# A minibinder for a cyclase from Myxococcia

Target cyclase, possibly a single domain: MSTMLLITHEVRDYDAWKPGFDANQAARDAAGFTLAFVGQDSVNPNIVHAGFHVPSATAAHAFLESPGLKEAMAAAGVISELDARIVEIA

Starting minibinder: SNYTKEEIFDRLISIIKDPEIFKKFMSLLKEYALKHDSPAGYKAIFDVVTLKKIFKRGGEEAAREFFKEMAEDEEVLKVIVKIFDLLDN

Backbone model:
């Protein structure tokens, strides 16, 4: 049994967004998050889908509630609400 | 421990400025968060890393503005102080 956090949002420009996403690897590692995938939506290349293995649903909720997330999203050029799903993989 | 919010901020900035101590602080914080599956522990990790990024980019004044926001969660502050105590031990 494993927990994943699935994230979807629209960004202003994927190529401008991606370096900041990559630079955030240290914060993810510190929290025990492992990147499983990151990609562009097949229809709208500025919609981003990402998946992370996370230690628990608790850790995922803490990430989603952190004021650091609002700061990071604003700085990174995210222009939509965040669609987040916490999933238990069979 | 008896830390005011100002004392917590000042110590966090001191820790952030010292890469070796920062690494130890983050290691202890990660260990605590994972061991206890601690909501405040996980949140503290994200907030301290964000505080460091803001400090490096915008200096102490920018970091203080962000700290006001993270300090609204008293449970996060309690975890941070617990890690201060572990560093002192």
């Amino acid at each position: 049994m494993s927990t994943m956090l699935l994230i979807t949002h629209e960004v202003r420009d994927y190529d401008a967004w991606k370096p900041g996403f990559d630079a955030n690897q240290a914060a993810r590692d510190a929290a025990g998050f492992t990147l499983a995938f990151v990609g562009q939506d097949s229809v709208n290349p500025n919609i981003v889908h990402a998946g992370f293995h996370v230690p628990s649903a608790t850790a995922a909720h803490a990430f989603l509630e952190s004021p650091g997330l609002k700061e990071a999203m604003a700085a990174a050029g995210v222009i939509s609400e965040l669609d987040a799903r916490i999933v238990e993989i069979a | 421990s008896n830390y005011t919010k100002e004392e917590i901020f000042d110590r966090l900035i001191s820790i952030i400025k010292d890469p070796e101590i920062f690494k130890k602080f983050m290691s202890l914080l990660k260990e605590y968060a994972l061991k206890h599956d601690s909501p405040a522990g996980y949140k503290a990790i994200f907030d301290v890393v964000t505080l460091k990024k803001i400090f490096k980019r915008g200096g102490e004044e920018a970091a203080r503005e962000f700290f006001k926001e993270m300090a609204e969660d008293e449970e996060v502050l309690k975890v941070i102080v617990k890690i201060f105590d572990l560093l002192d031990n």

Every structure described here, and every gain, loss or tie in binding, was computed rather than measured.

## Helix 3 and the loop before it

Step 1 swapped the binder's aspartate 37 to asparagine. In the loop before helix 3, Asp37 hydrogen-bonded to the target's Ser56 and Thr58 and rested against the latter. Following the swap, the predicted complex was less stable. Asn37 kept those contacts, although the binder's Asp47 lost its hydrogen bond to the target's Ser66. The negative charge may matter because Thr58 lies near the start of a target helix, where such a charge is often favorable.

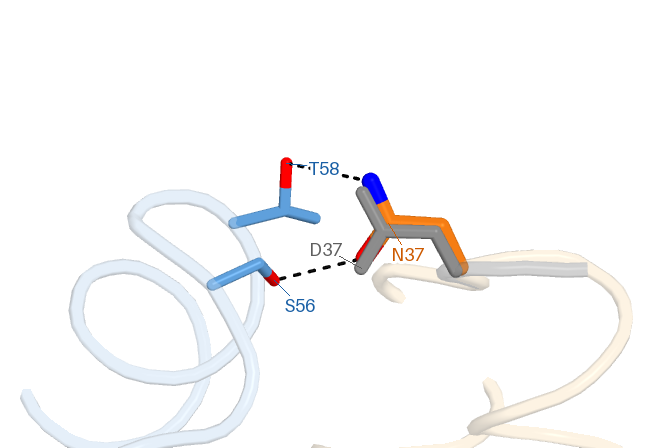
Aspartate 37 to asparagine beside the target's Ser56 and Thr58, with the old side chain gray, the new one orange and target residues blue. Here and below, any dashes link polar atoms that lie close in one sampled model; some don't hold up in repeat predictions, and the text doesn't count them.

Step 2 changed valine 49 to asparagine on helix 3, where the valine lay against the target's Ala27. Grafting this onto the running best, still the starting design, greatly loosened its predicted grip. No reliable bound arrangement emerged. An alanine's methyl group offers an amide no hydrogen-bonding partner, so this spot probably needs a nonpolar side chain.

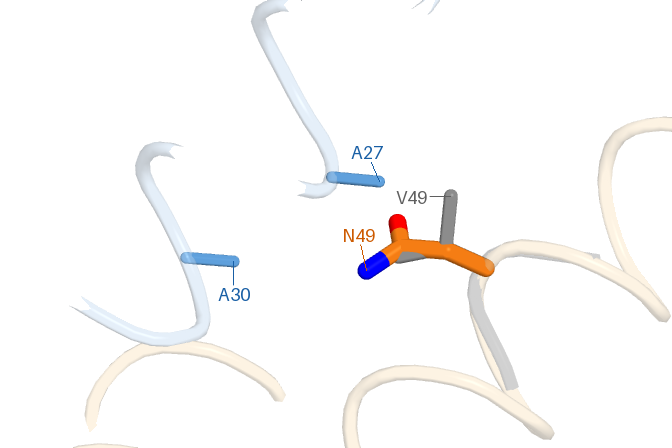
Valine 49 to asparagine, overlaid on the earlier complex, near the target's Ala27 and Ala30.

Step 3 took phenylalanine 46 to tyrosine. From the middle of helix 3, Phe46 pressed into the target's Ala31, Phe33 and Phe63. Per the model, the swap probably lowered affinity sharply. The variant could not be placed on the target with any certainty. Tyrosine adds only a hydroxyl, which suggests that this hydrophobic patch lacks either room or a partner for a polar group.

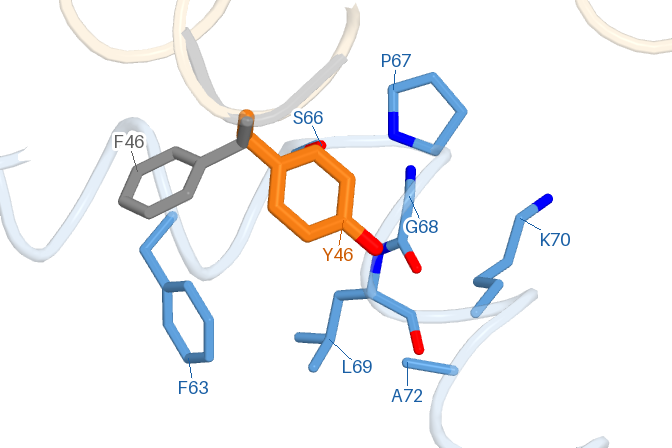
Phenylalanine 46 to tyrosine, overlaid on the earlier complex, with target residues including Phe63, Ser66, Gly68 and Leu69.

Step 4 swapped aspartate 37 to serine, replacing the side chain that bonded to the target's Ser56 and Thr58. Predicted binding fell steeply. The model found no dependable way to seat the binder. Serine is both uncharged and shorter, so, taken with the milder loss for asparagine, the result suggests that charge and reach both count here.

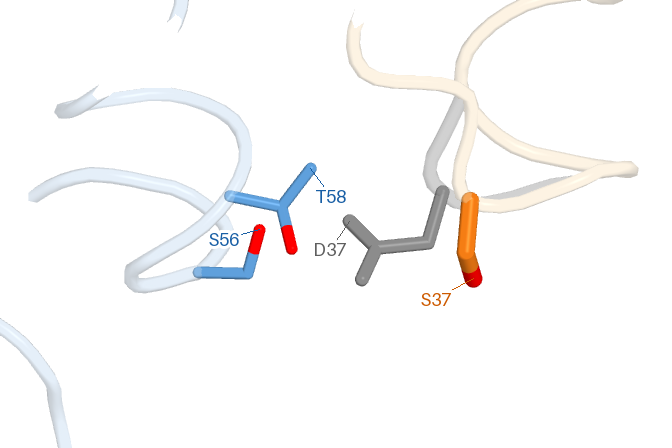
Aspartate 37 to serine, overlaid on the earlier complex, beside the target's Ser56 and Thr58.

Step 5 changed tyrosine 42 to isoleucine. On helix 3, the tyrosine covered the target's Thr58, Ala59 and Ala62. With this swap, the modelled complex became less stable. Ile42 kept Ala59 and Ala62 but traded Thr58 for the target's Ala31, and the binder's Phe46 reached Ala27. Meanwhile, the binder's Asp37 and Asp47 lost their hydrogen bonds to the target's Thr58 and Ser66, respectively, and its Glu69 left Pro67. The smaller, branched side chain apparently let the binder settle differently, so the broad ring may help set its position.

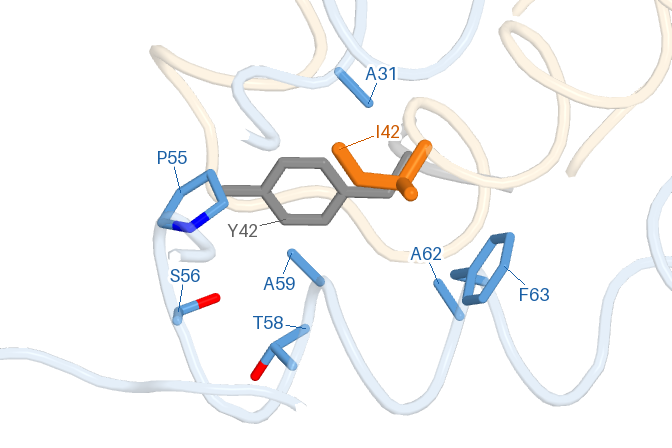
Tyrosine 42 to isoleucine among target residues including Ala31, Thr58, Ala59 and Ala62.

Step 6 swapped phenylalanine 46 to asparagine, removing the ring that met the target's Ala31, Phe33 and Phe63. Introducing it into the running best severely weakened the predicted hold. No trustworthy complex was obtained. Asparagine would probably leave the patch underfilled and, like tyrosine, bring a polar group into nonpolar surroundings.

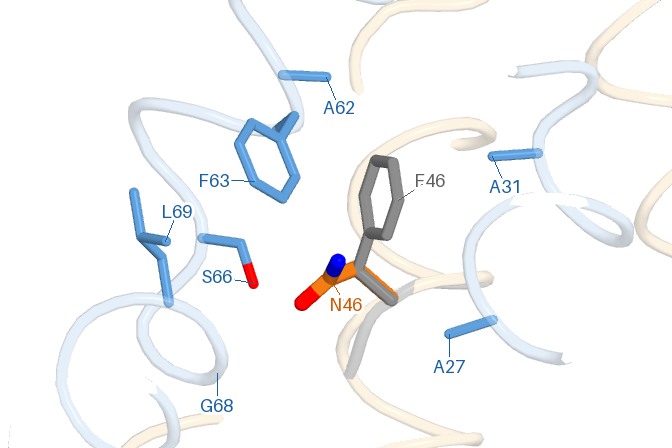
Phenylalanine 46 to asparagine, overlaid on the earlier complex, with target residues including Ala31, Ala62 and Phe63.

## The flanking helices 2 and 4

Step 7 changed phenylalanine 66 to aspartate. This helix 4 residue lay over the target's Pro67 and Gly68. The model indicated a probable large drop in affinity. It left the binder's placement unresolved. Proline and glycine present a shallow surface that suits an aromatic ring, whereas a carboxylate would likely give up water there for little return.

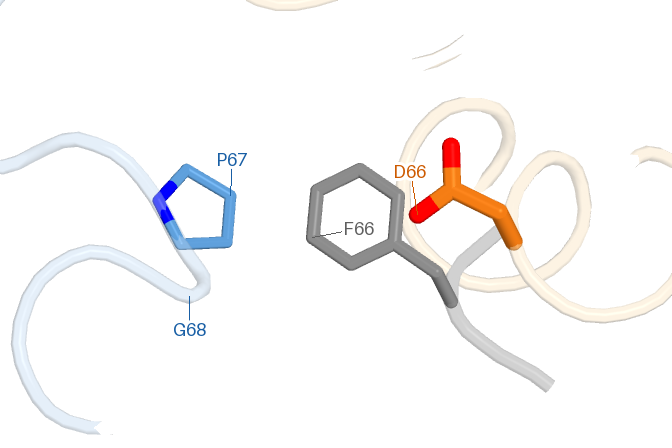
Phenylalanine 66 to aspartate next to the target's Pro67 and Gly68.

Step 8 took the binder's glutamate 31 to asparagine on helix 2, where it had no lasting contact with the target. Predicted binding went up, and the variant became the running best. Asn31 made no lasting contact either, so the contacts do not explain the gain. The binder's Asp47 again lost its hydrogen bond to the target's Ser66, which suggests that this bond was dispensable and is a poor explanation for steps 1 and 5.

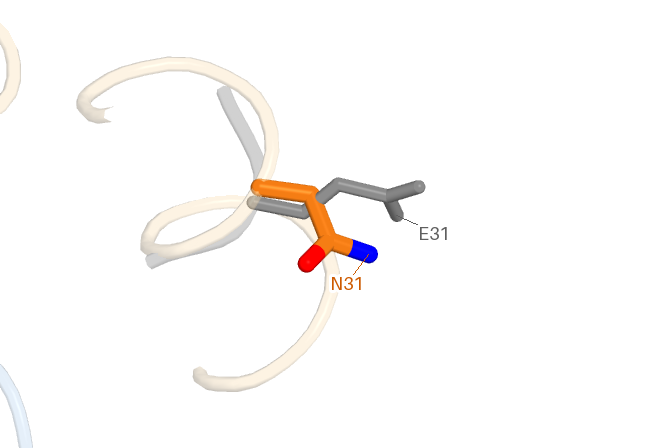
Glutamate 31 to asparagine, with no target residue near enough to be drawn.

Step 9, made with Asn31 in place, swapped the binder's phenylalanine 66 to threonine, again replacing the ring over the target's Pro67 and Gly68. Afterwards, the computed complex was far less stable. The variant had no well-defined position on the target. Since neutral threonine also fared badly, charge alone was unlikely to explain step 7; both small, polar replacements lack the ring's broad nonpolar face.

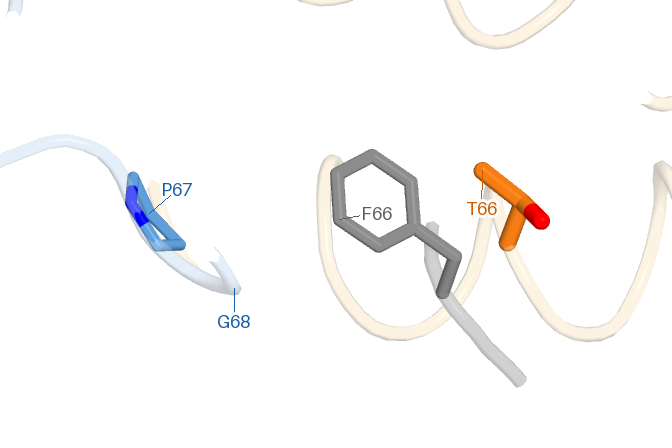
Phenylalanine 66 to threonine next to the target's Pro67 and Gly68.

Step 10 changed the binder's lysine 30 to tryptophan. The lysine extended from helix 2 to lie against the target's Ala30. Adding this swap to the running best loosened its expected grip considerably. No convincing bound structure resulted. A rigid indole may fit poorly where a slender, flexible chain had lain. It would also struggle to replace the hydrogen bond that lysine made to the backbone of the target's Asp29 in the starting design.

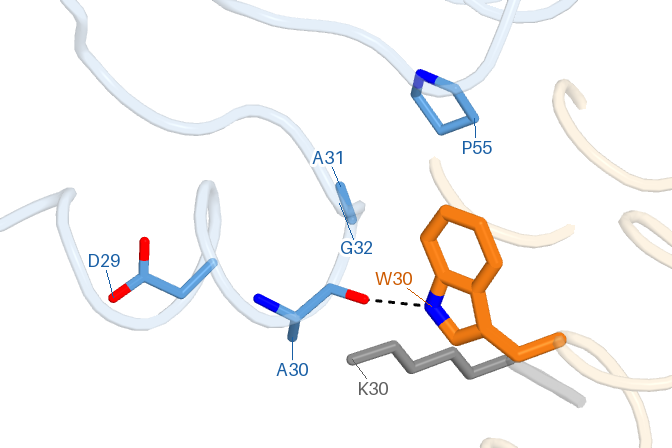
Lysine 30 to tryptophan near the target's Asp29, Ala30, Ala31, Gly32 and Pro55.

## The start and middle of helix 3

Step 11 swapped proline 39 to histidine at the start of helix 3, where the proline touched only the target's Thr58. According to the model, this probably boosted affinity, and the design with Asn31 and His39 became the running best. His39 kept Thr58, extended across the target's His61 and Ala62, and hydrogen-bonded to Glu65. The binder's Tyr42 exchanged Ala62 for the target's Pro55. The gain plausibly came from a ring that could both cover more of the target helix and donate a hydrogen bond to a carboxylate.

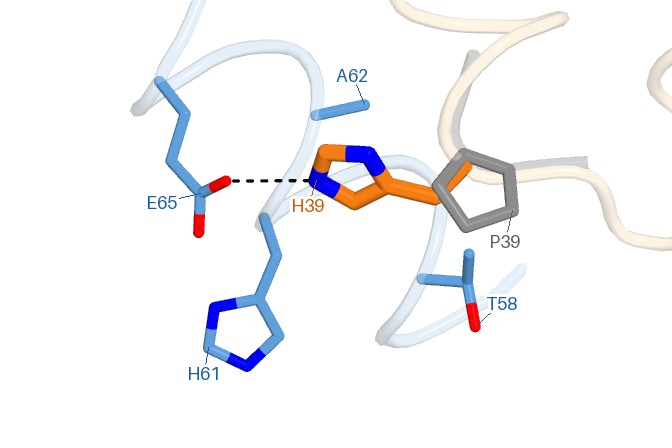
Proline 39 to histidine along the target's Thr58, His61, Ala62 and Glu65.

Step 12 changed histidine 39 to leucine, replacing the ring that lay on the target's Thr58, His61 and Ala62 and bonded to Glu65. The computed effect on binding was strongly downward. Leu39 touched the same surface but could not bond to Glu65. The binder's Tyr42 and Lys43 gained contact with Ala62, Lys43 left the target's Ser66, and Asp47 regained its bond to that serine. Neither proline nor leucine offers a donor, so histidine's advantage probably lay in its polar contact more than in coverage alone.

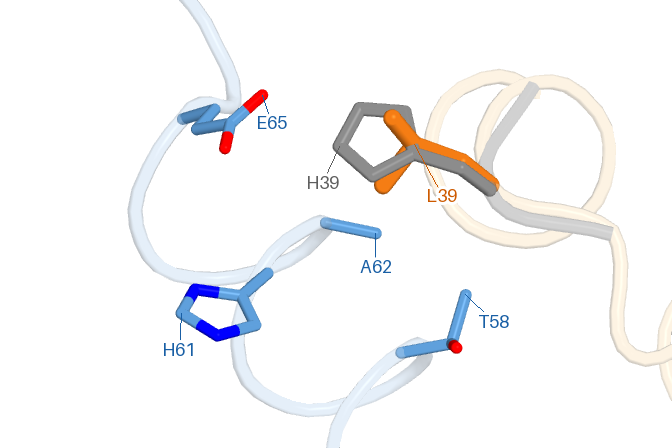
Histidine 39 to leucine along the target's Thr58, His61, Ala62 and Glu65.

Step 13 took valine 48 to threonine, at a helix 3 position with no persistent target contact. Following this swap, the predicted complex was much less stable. The model could not settle on a bound arrangement, and target contacts offer no explanation. One possibility is that Val48 supports the binder's own core, where exchanging a methyl for a hydroxyl could unsettle the binding helix.

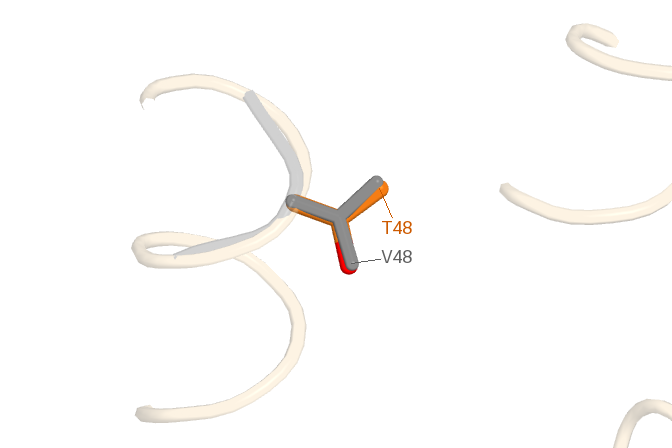
Valine 48 to threonine, overlaid on the earlier complex, with no target residue within drawing range.

## Helix 5 and the far end of helix 3

Step 14 swapped glutamate 75 to aspartate on helix 5, where the glutamate did not regularly touch the target. Grafting it onto the running best left the predicted grip essentially unchanged, and Glu75 was retained. Asp75 also stayed clear of the target, so shortening the side chain while keeping its charge presumably disturbed little.

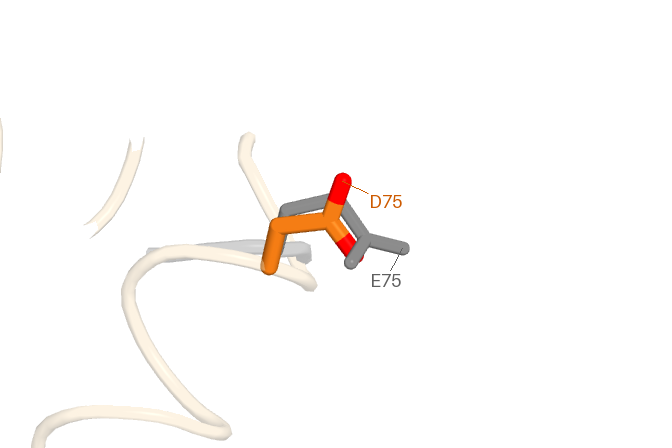
Glutamate 75 to aspartate, with no target residue close enough to show.

Step 15 changed lysine 82 to isoleucine, at another helix 5 position without sustained target contact. By the model's estimate, this probably made little difference to affinity, and the swap was not carried forward. Ile82 formed no steady contact either. Added hydrophobicity seemed to bring nothing where there was no target surface to cover.

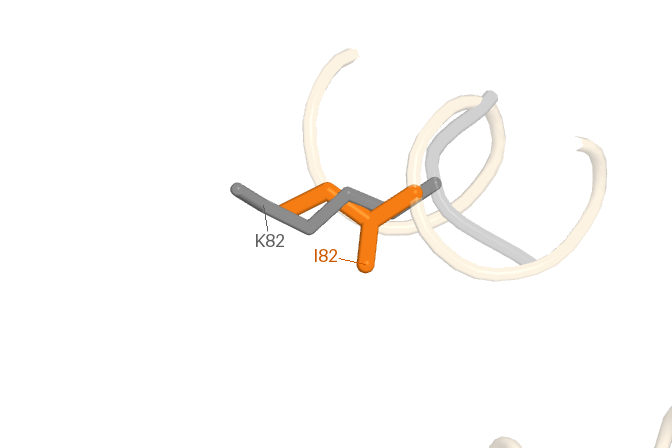
Lysine 82 to isoleucine, with no target residue nearby to draw.

Step 16 swapped lysine 53 to glutamine. Toward the end of helix 3, Lys53 hydrogen-bonded to the target's Asn24. Predicted binding showed no clear movement, and the lysine stayed. Gln53 only grazed Asn24, suggesting that the original bond contributed little, as is common at an interface's edge, where water competes.

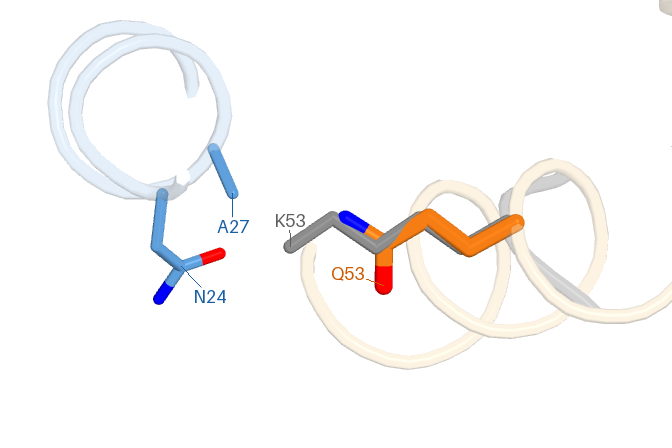
Lysine 53 to glutamine near the target's Asn24 and Ala27.

## The interface as a whole

The best design overall carried glutamate 31 to asparagine and proline 39 to histidine. It was predicted to bind far better than the starting design, with a confidently modelled interface.

Final minibinder: SNYTKEEIFDRLISIIKDPEIFKKFMSLLKNYALKHDSHAGYKAIFDVVTLKKIFKRGGEEAAREFFKEMAEDEEVLKVIVKIFDLLDN

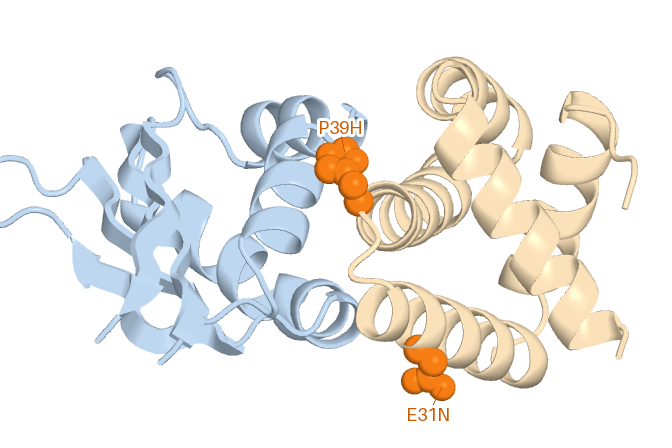
The whole final complex, with the target pale blue, the binder pale orange and the side chains that differ from the start as orange spheres.

For this target, the predictions favored a nonpolar center. The binder's Phe46 covered the target's Ala31, Phe33, Ala62 and Phe63, its Val49 met Ala27, and its Phe66 lay over Pro67 and Gly68. Every polar replacement tried at these positions brought a large predicted loss, even tyrosine for Phe46.

Around that center, they favored a broad ring at binder position 42, a carboxylate at 37 for the target's Ser56 and Thr58, histidine at 39 to reach Glu65, and slender lysine at 30. Away from the target, they preferred asparagine at 31 and valine at 48, while the swaps at 53, 75 and 82 made little difference. The changes they disfavored were adding polarity to the center or to position 48, shrinking Tyr42, neutralizing Asp37, putting a bulky ring at 30 and giving up the hydrogen-bond donor at 39.